User: The target is a gamma carbonic anhydrase family protein from a Dehalococcoidia bacterium: MIRTLDGKSPKIDPTAFVSEFAYVVGDVELGPNSSIWPGAVIRADSGKIQIGGGSNIQDNSVLHADADAKIGDNVTIGHGVVAMLGRSEMAVSLETGPH

The starting binder is an antibody Fv: VH: DVQLQESGPSLVKPSQTLSLTCSVTGDSITNRAWSWIRKFPGNRLEYMGYVKTDEYAYYNPSLKSRISITRDTSKNQYYLDLNSVTTEDTATYYCANGALDYWGQGTLVTVSA VL: DIVLTQSPATLSVTPGNSVSLSCRASQSVSKYLHWYQQKSHESPRLLIKFASQLHSGIPSRFSGSGSGTDFTLSINSVETEDFGMYFCQQAKDFLYTFGGGTKLEIK

In silico complex, binder last:
Amino acid sequence: MIRTLDGKSPKIDPTAFVSEFAYVVGDVELGPNSSIWPGAVIRADSGKIQIGGGSNIQDNSVLHADADAKIGDNVTIGHGVVAMLGRSEMAVSLETGPH
Amino acid sequence: DVQLQESGPSLVKPSQTLSLTCSVTGDSITNRAWSWIRKFPGNRLEYMGYVKTDEYAYYNPSLKSRISITRDTSKNQYYLDLNSVTTEDTATYYCANGALDYWGQGTLVTVSA
Amino acid sequence: DIVLTQSPATLSVTPGNSVSLSCRASQSVSKYLHWYQQKSHESPRLLIKFASQLHSGIPSRFSGSGSGTDFTLSINSVETEDFGMYFCQQAKDFLYTFGGGTKLEIK
């Protein structure tokens, strides 16, 4: 599900994958070939969340930010990760590999 | 493999709505982005936008007040509606998938009184 | 908008010779640049994706190089079926844009 919050809508590259069972809300940018898997939640309440190209937000992960946050290119956020985001370093993996 | 085919009128009068259909075979249109592109006389290509869900589409800002891209998953089709056309909208219109690696054959639409 | 400038506008070549086509972006597009061929009365055909990856079914005489703002499409030993228009396209920004094209024609 892709939803507007406070007049800000997600901007999604046409090659990005967003599962029907994922929840992407607010000022979220998804780069080329990024992927948001089932049960993942990306919620931008009061800042922009930028997800770089080729990045993978795996099943049931939650990314929530109260300020601007940036996930770089080719980053994997592993299954079931819950993160309150501020500024993140590019290409840093919080959790890797399939389960 | 995915195949796309445009259909619709080849002639539209100024101020009317240009309406085109893209029929998709070989893949489901669900959870994928499906694009419209046009080629003007003189070989200029313009990306018009895409539809991804029944509730999410992206439009070229230069067209945003006039364009609608919608889909019907039961027919495996998606649509272009371009309102208030002028002769400057005369172009060959293409449907394509989100990655632009599968294209329809193109359909020439002339806007003329 | 990201502007893509292609040069030359027209390139005349004798079959069997090699050519290079240029695409320059107004700002960095990283590796998110694609190349298309379009022959008369046909739809565009994807040749090269992500600057240098040969698309499935495309002959190996086609190759791409570059990153950032400067990109090149090379055709090694041009064949008669290669004549037509060539376009670059960037996929870095949400609004995809195309170059103005290079016409490859027989000398």

Where does it sit?

Advisor: Near the target's N-terminus, around strand residues I2 and R3, the loop running on from P10, and P32 in another loop. Antibody residues carry H: or L: for the heavy or light chain, target residues have no prefix, and numbering is sequential along each chain. All structures and outcomes here are computed predictions, not laboratory measurements.

User: What does L:Y32H/L:Y96F do?

Advisor: Predicted binding is greatly reduced. In the starting design, L:Y32 in CDR-L1 rests against P32, while L:Y96 in CDR-L3 lies against P14 and hydrogen-bonds to D13. Phenylalanine lacks the hydroxyl for that bond, and histidine offers a smaller ring. The mutant has no reliable placement on the target, and either substitution could be responsible.

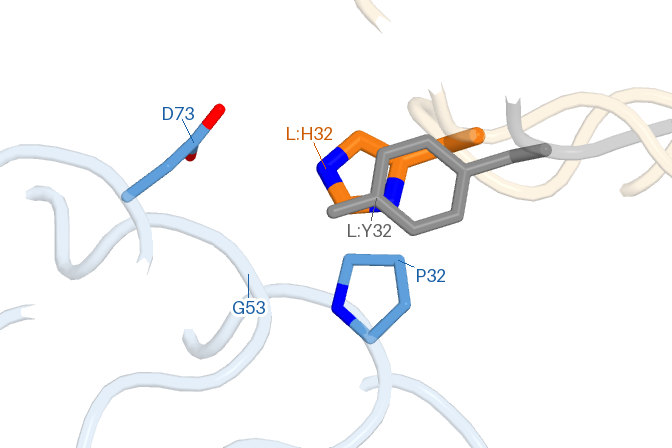
L:Y32H near P32, G53 and D73, with the old side chain gray, the new one orange and target residues blue. Throughout, dashed lines are the polar contacts of just the one model drawn; the text goes by what most predictions agree on, which may be fewer bonds.

User: And H:Y50S/L:K92R?

Advisor: It is predicted to diminish binding sharply, leaving no dependable complex. H:Y50 in CDR-H2 covers P14 and hydrogen-bonds to the I12 backbone, and serine is probably too short for either role. L:K92 has no lasting contact to lose, which makes the heavy-chain substitution the likelier cause.

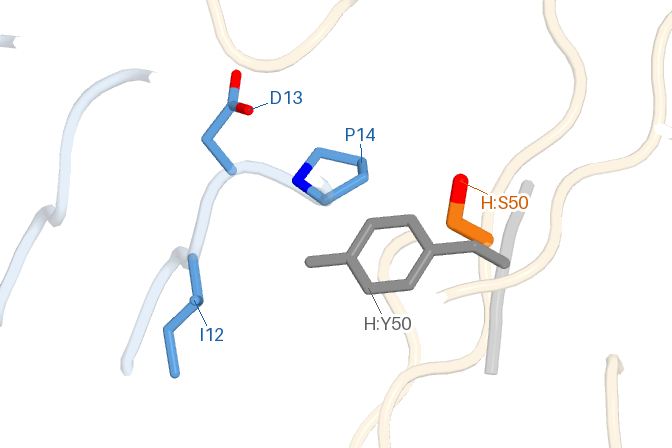
H:Y50S beside I12, D13 and P14.

User: How does H:Y56G/L:Y32I fare?

Advisor: It is computed to be highly unfavorable, with no settled binding mode. H:Y56 in CDR-H2 nestles against I2, P10 and I12 and hydrogen-bonds to the backbone of the latter two. Glycine removes that whole side chain, while isoleucine replaces the ring that meets P32.

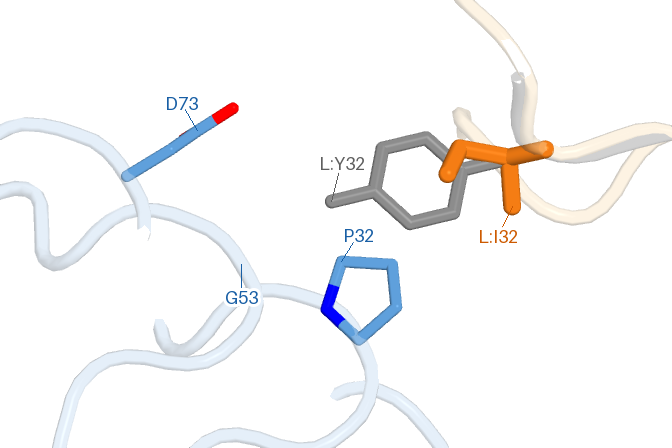
L:Y32I overlaid on the earlier pose, near P32, G53 and D73.

User: What about H:G98D/L:Y96L?

Advisor: Predicted binding is much reduced, and the position of the Fv becomes uncertain. H:G98 in CDR-H3 just grazes P14 and T15, so aspartate may crowd them and bring a negative charge near D13. Leucine at L:96 also cannot hydrogen-bond to D13.

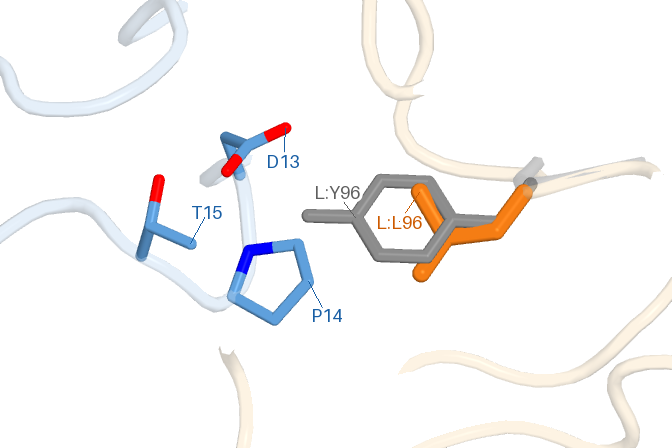
L:Y96L overlaid on the earlier pose, beside D13, P14 and T15.

User: What happens with H:T30R/H:Y58L?

Advisor: Predicted binding is improved, and this becomes the best design so far. H:Y58 in CDR-H2 has no stable contact, whereas leucine lies against K11, plausibly along its hydrocarbon stem. Position H:30 in CDR-H1 stays out of regular contact with either side chain. The gain comes even though L:F94 loses its packing on K11, I12 and D13, and it cannot be assigned to one substitution.

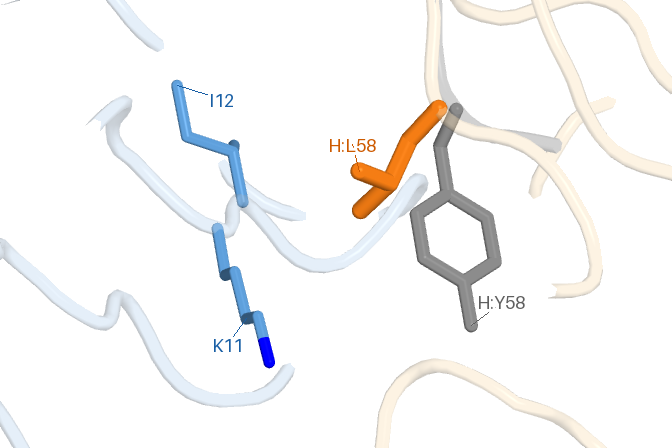
H:Y58L next to K11 and I12.

User: On that background, what does H:Y50I/H:T53A do?

Advisor: The pair is predicted to diminish binding severely, and no convincing complex forms. Isoleucine is hydrophobic but lacks the tyrosine's broad face for P14 and its hydroxyl for the I12 backbone. Alanine also trims H:T53, which brushes I2, V18 and E20.

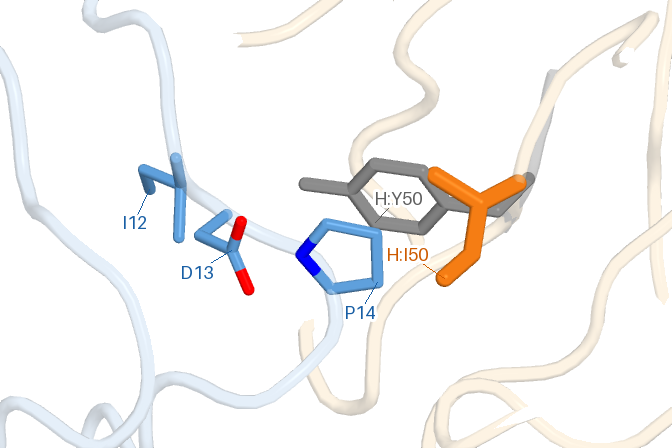
H:Y50I overlaid on the earlier pose, beside I12, D13 and P14.

User: And L:F94K/L:Y96R?

Advisor: This is computed to be strongly unfavorable, with no trustworthy placement. L:F94 in CDR-L3 now only skims P14, while L:Y96 still engages D13 and P14. Two flexible, positively charged side chains replace two rings, and they may repel each other or nearby K11.

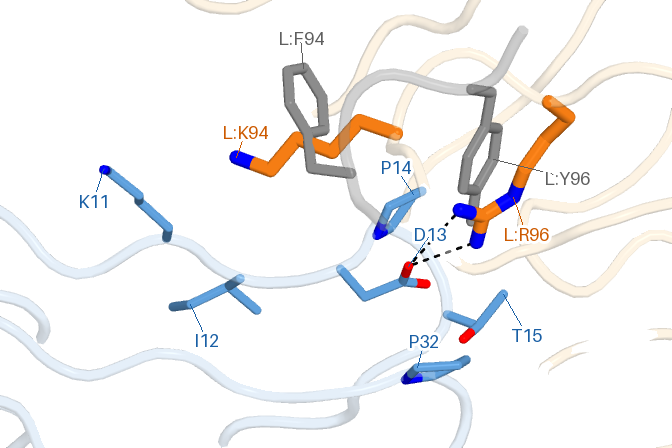
L:F94K/L:Y96R near K11, I12, D13 and P14.

User: How about H:G98N/L:Y96K?

Advisor: Predicted binding is heavily reduced, and the mutant finds no clear pose. Lysine could in principle pair with D13, but it has no flat surface for P14. Asparagine adds bulk where the glycine already approaches P14 and T15.

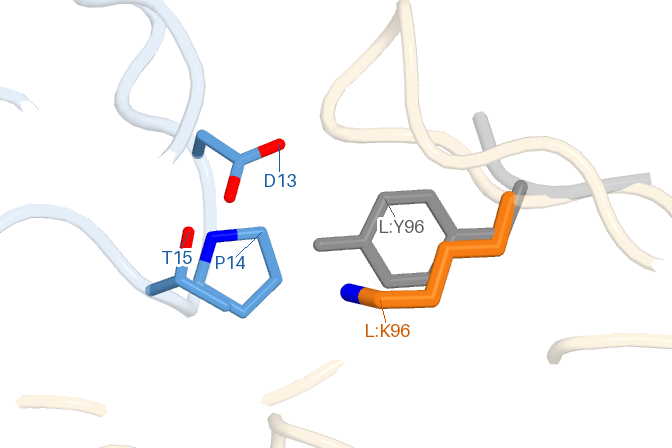
L:Y96K overlaid on the earlier pose, beside D13, P14 and T15.

User: What comes of L:A91S/L:Y96R?

Advisor: Predicted binding is essentially unchanged, so the best design so far stays. Arginine turns the hydrogen bond with D13 into a salt bridge and still lies against P14. Serine at L:91, like alanine, only brushes D13 and P32. Arginine can therefore fit at L:96, which suggests that the earlier loss with it involves L:F94K, unless the serine helps here.

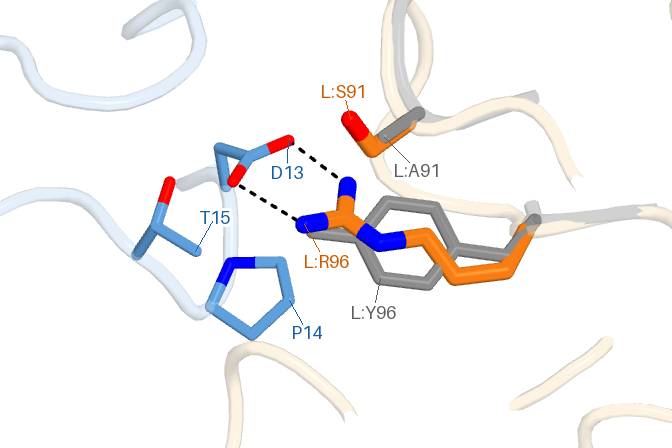
L:A91S/L:Y96R near D13, P14 and T15.

User: What does H:G98F/L:K92T give?

Advisor: Predicted binding is drastically reduced, with no reliable arrangement. L:K92 has only a marginal contact with P32, whereas phenylalanine at H:98 puts a large ring close to P14 and T15. Aspartate, asparagine and phenylalanine all accompany large losses there, suggesting room only for glycine, though none comes alone.

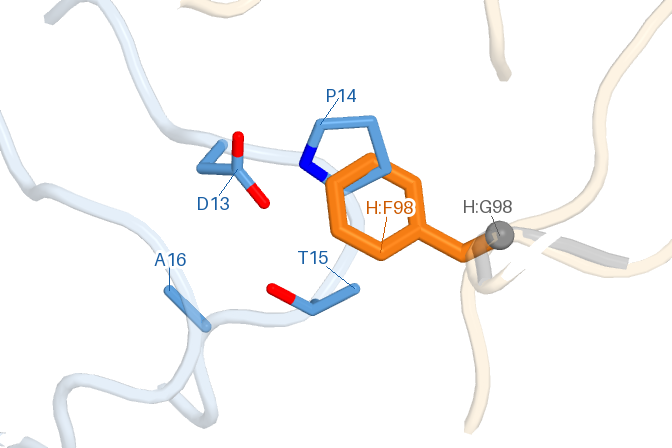
H:G98F overlaid on the earlier pose, beside D13, P14, T15 and A16.

User: And L:F94L/L:Y96I?

Advisor: It is computed to be very unfavorable, and the complex is poorly defined. Both substitutions swap rings near P14 for branched aliphatic side chains, and isoleucine has no polar group for D13. Hydrophobicity alone seems insufficient for this part of the loop.

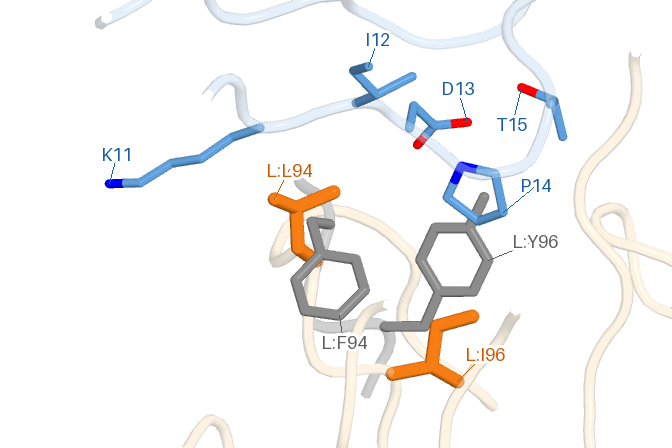
L:F94L/L:Y96I near K11, I12, D13 and P14.

User: What is the effect of H:A99G/L:Y32S?

Advisor: It is predicted to diminish binding substantially. Serine at L:32 loses the tyrosine's contact with P32, while glycine at H:99 still grazes T15 as alanine does. The missing ring may matter, but so may added flexibility in CDR-H3.

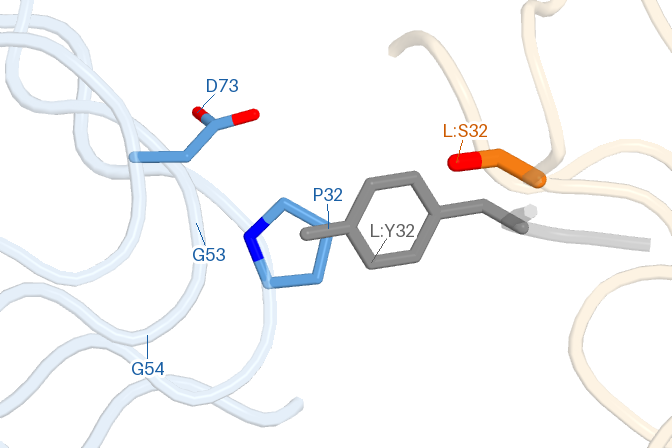
L:Y32S near P32, G53, G54 and D73.

User: How does L:F50N/L:Y96F compare?

Advisor: Predicted binding is reduced. Phenylalanine at L:96 keeps the packing on P14 but gives up the hydrogen bond to D13. In CDR-L2, asparagine at L:50 loses a light touch on N33. The result fits a role for a polar partner to D13, without isolating it.

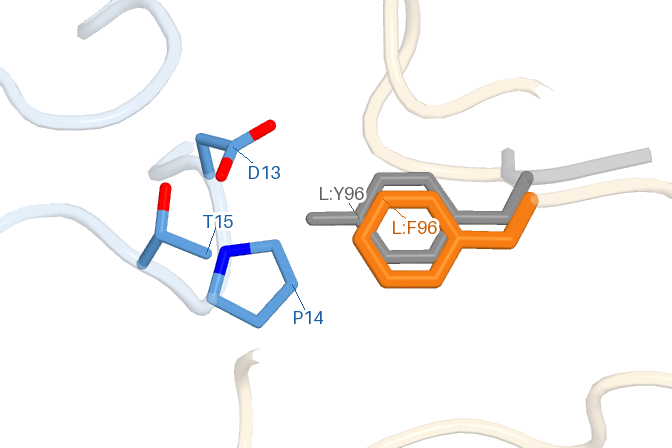
L:Y96F beside D13, P14 and T15.

User: What about H:N31G/L:F94Q?

Advisor: It is predicted to boost binding and becomes the best design so far. Where phenylalanine only skims P14, glutamine at L:94 runs along K11, I12 and D13 and hydrogen-bonds to the backbone of target L30. A slim side chain with an amide tip seems suited to this exposed backbone. Neither residue at H:31 in CDR-H1 makes lasting contact, though an indirect contribution is possible.

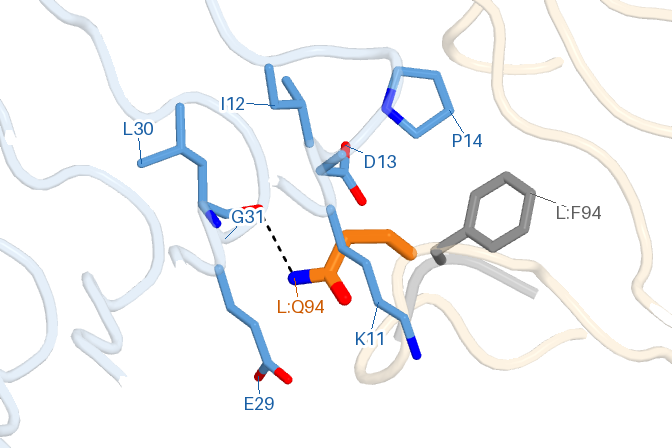
L:F94Q near K11, I12, D13 and target L30.

User: From there, what does H:Y56N/H:A99F do?

Advisor: Predicted binding is greatly reduced, with no credible pose. Asparagine can form hydrogen bonds but probably cannot span I2, P10 and I12 as the tyrosine does. Phenylalanine at H:99 may also crowd T15.

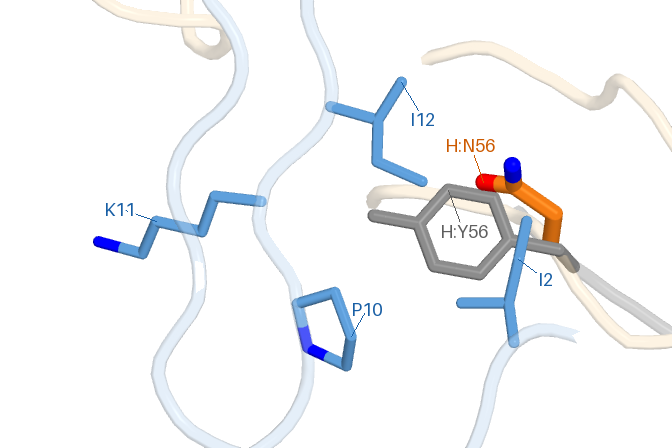
H:Y56N overlaid on the earlier pose, near I2, P10, K11 and I12.

User: And H:Y50W/H:K52L?

Advisor: The pair is computed to be favorable and becomes the best design so far. Tryptophan trades the hydrogen bond to the I12 backbone for packing on I12, while still covering P14. In CDR-H2, H:K52 lies against I12 and bonds to the A16 backbone; leucine drops that bond and meets I2, I12 and V18. This hydrophobic patch plausibly prefers an uncharged partner.

The Fv also shifts. H:R30 now rests on E20, H:R32 on F17, and H:G31 makes a backbone-to-backbone hydrogen bond with V18. Meanwhile L:Y32 loses a hydrogen bond to D73, and L:Q94 loses its contacts with D13 and target L30.

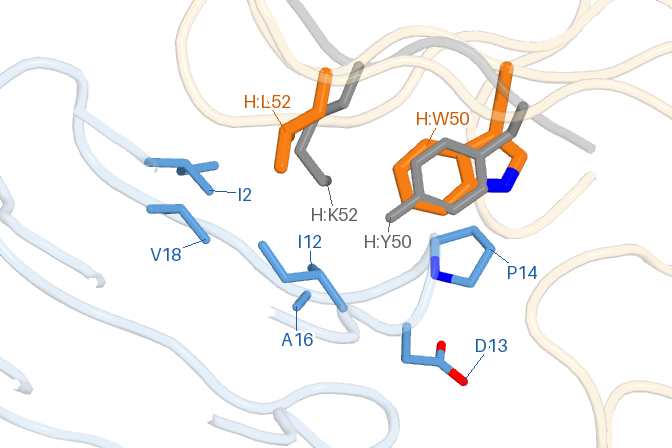
H:Y50W/H:K52L near I2, I12, P14, A16 and V18.

User: With those in place, what about H:G31S/L:Y32L?

Advisor: Predicted binding is about the same, so the pair is not carried forward. H:G31 bonds to V18 and E20 through its backbone. Serine keeps the V18 bond, touches F17 and hydrogen-bonds to the backbone of V18 and E20, while leucine at L:32 loses P32. A gain may offset a loss, or L:Y32 may matter less in the shifted pose.

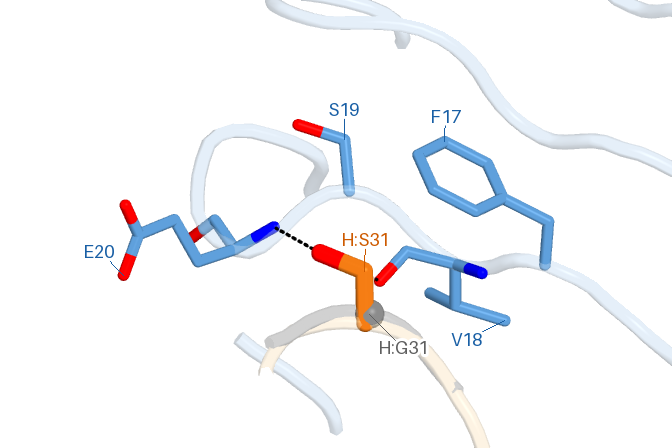
H:G31S beside F17, V18, S19 and E20.

User: What does H:E55D/H:Y56H do?

Advisor: It is predicted to diminish binding greatly. Aspartate at H:55 in CDR-H2 keeps the charge but loses the salt bridge with R3, presumably because it is shorter. Histidine still touches I2 and I12 and bonds to the P10 backbone, but loses the packing on P10 and the bond to I12.

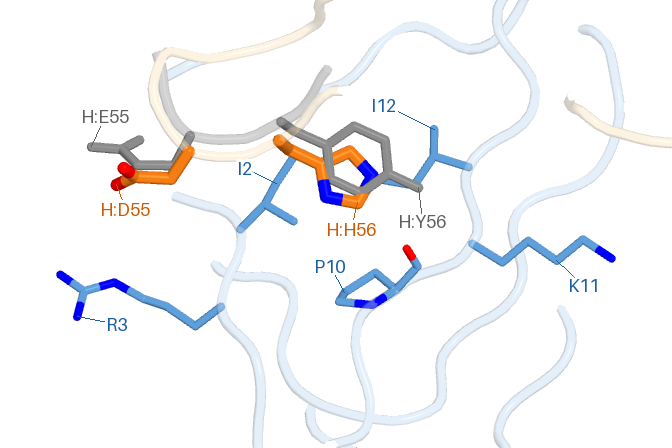
H:E55D/H:Y56H near I2, R3, P10 and I12.

User: Which design is best overall?

Advisor: The one carrying H:T30R/H:N31G/H:Y50W/H:K52L/H:Y58L/L:F94Q. Its predicted binding is greatly improved over the start, and its interface is modelled with confidence.

Its sequence is: VH: DVQLQESGPSLVKPSQTLSLTCSVTGDSIRGRAWSWIRKFPGNRLEYMGWVLTDEYALYNPSLKSRISITRDTSKNQYYLDLNSVTTEDTATYYCANGALDYWGQGTLVTVSA VL: DIVLTQSPATLSVTPGNSVSLSCRASQSVSKYLHWYQQKSHESPRLLIKFASQLHSGIPSRFSGSGSGTDFTLSINSVETEDFGMYFCQQAKDQLYTFGGGTKLEIK

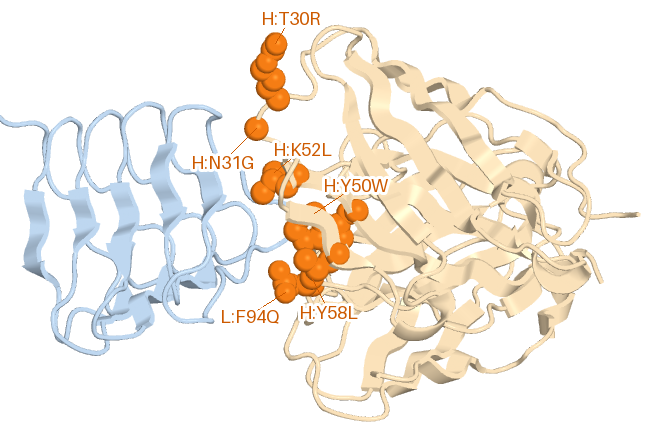
The final complex, with the target pale blue, the binder pale orange and side chains that differ from the start as orange spheres.

User: What does this target want from a binder?

Advisor: The predictions favor hydrophobic cover for I2, P10, I12, P14 and V18, supplied mainly by CDR-H2: a large aromatic at H:50, leucine at H:52, and tyrosine at H:56, which also bonds to the target's backbone. Around that core, they favor glutamate at H:55 for R3, and glycine or serine at H:31 against V18 and E20, with framework H:R71 forming a salt bridge to E20.

On the light chain, they favor glutamine at L:94 along K11 and I12, and tyrosine at L:96 over P14. Arginine is tolerated there in the earlier pose, where both can engage D13. L:Y32 covers P32, although it appears replaceable alongside H:G31S.

They disfavor smaller side chains at H:50, H:55 and H:56, added bulk at H:98 or H:99, and aliphatic residues or lysine at L:96. Since every mutant pairs two substitutions, these single-position preferences remain inferences.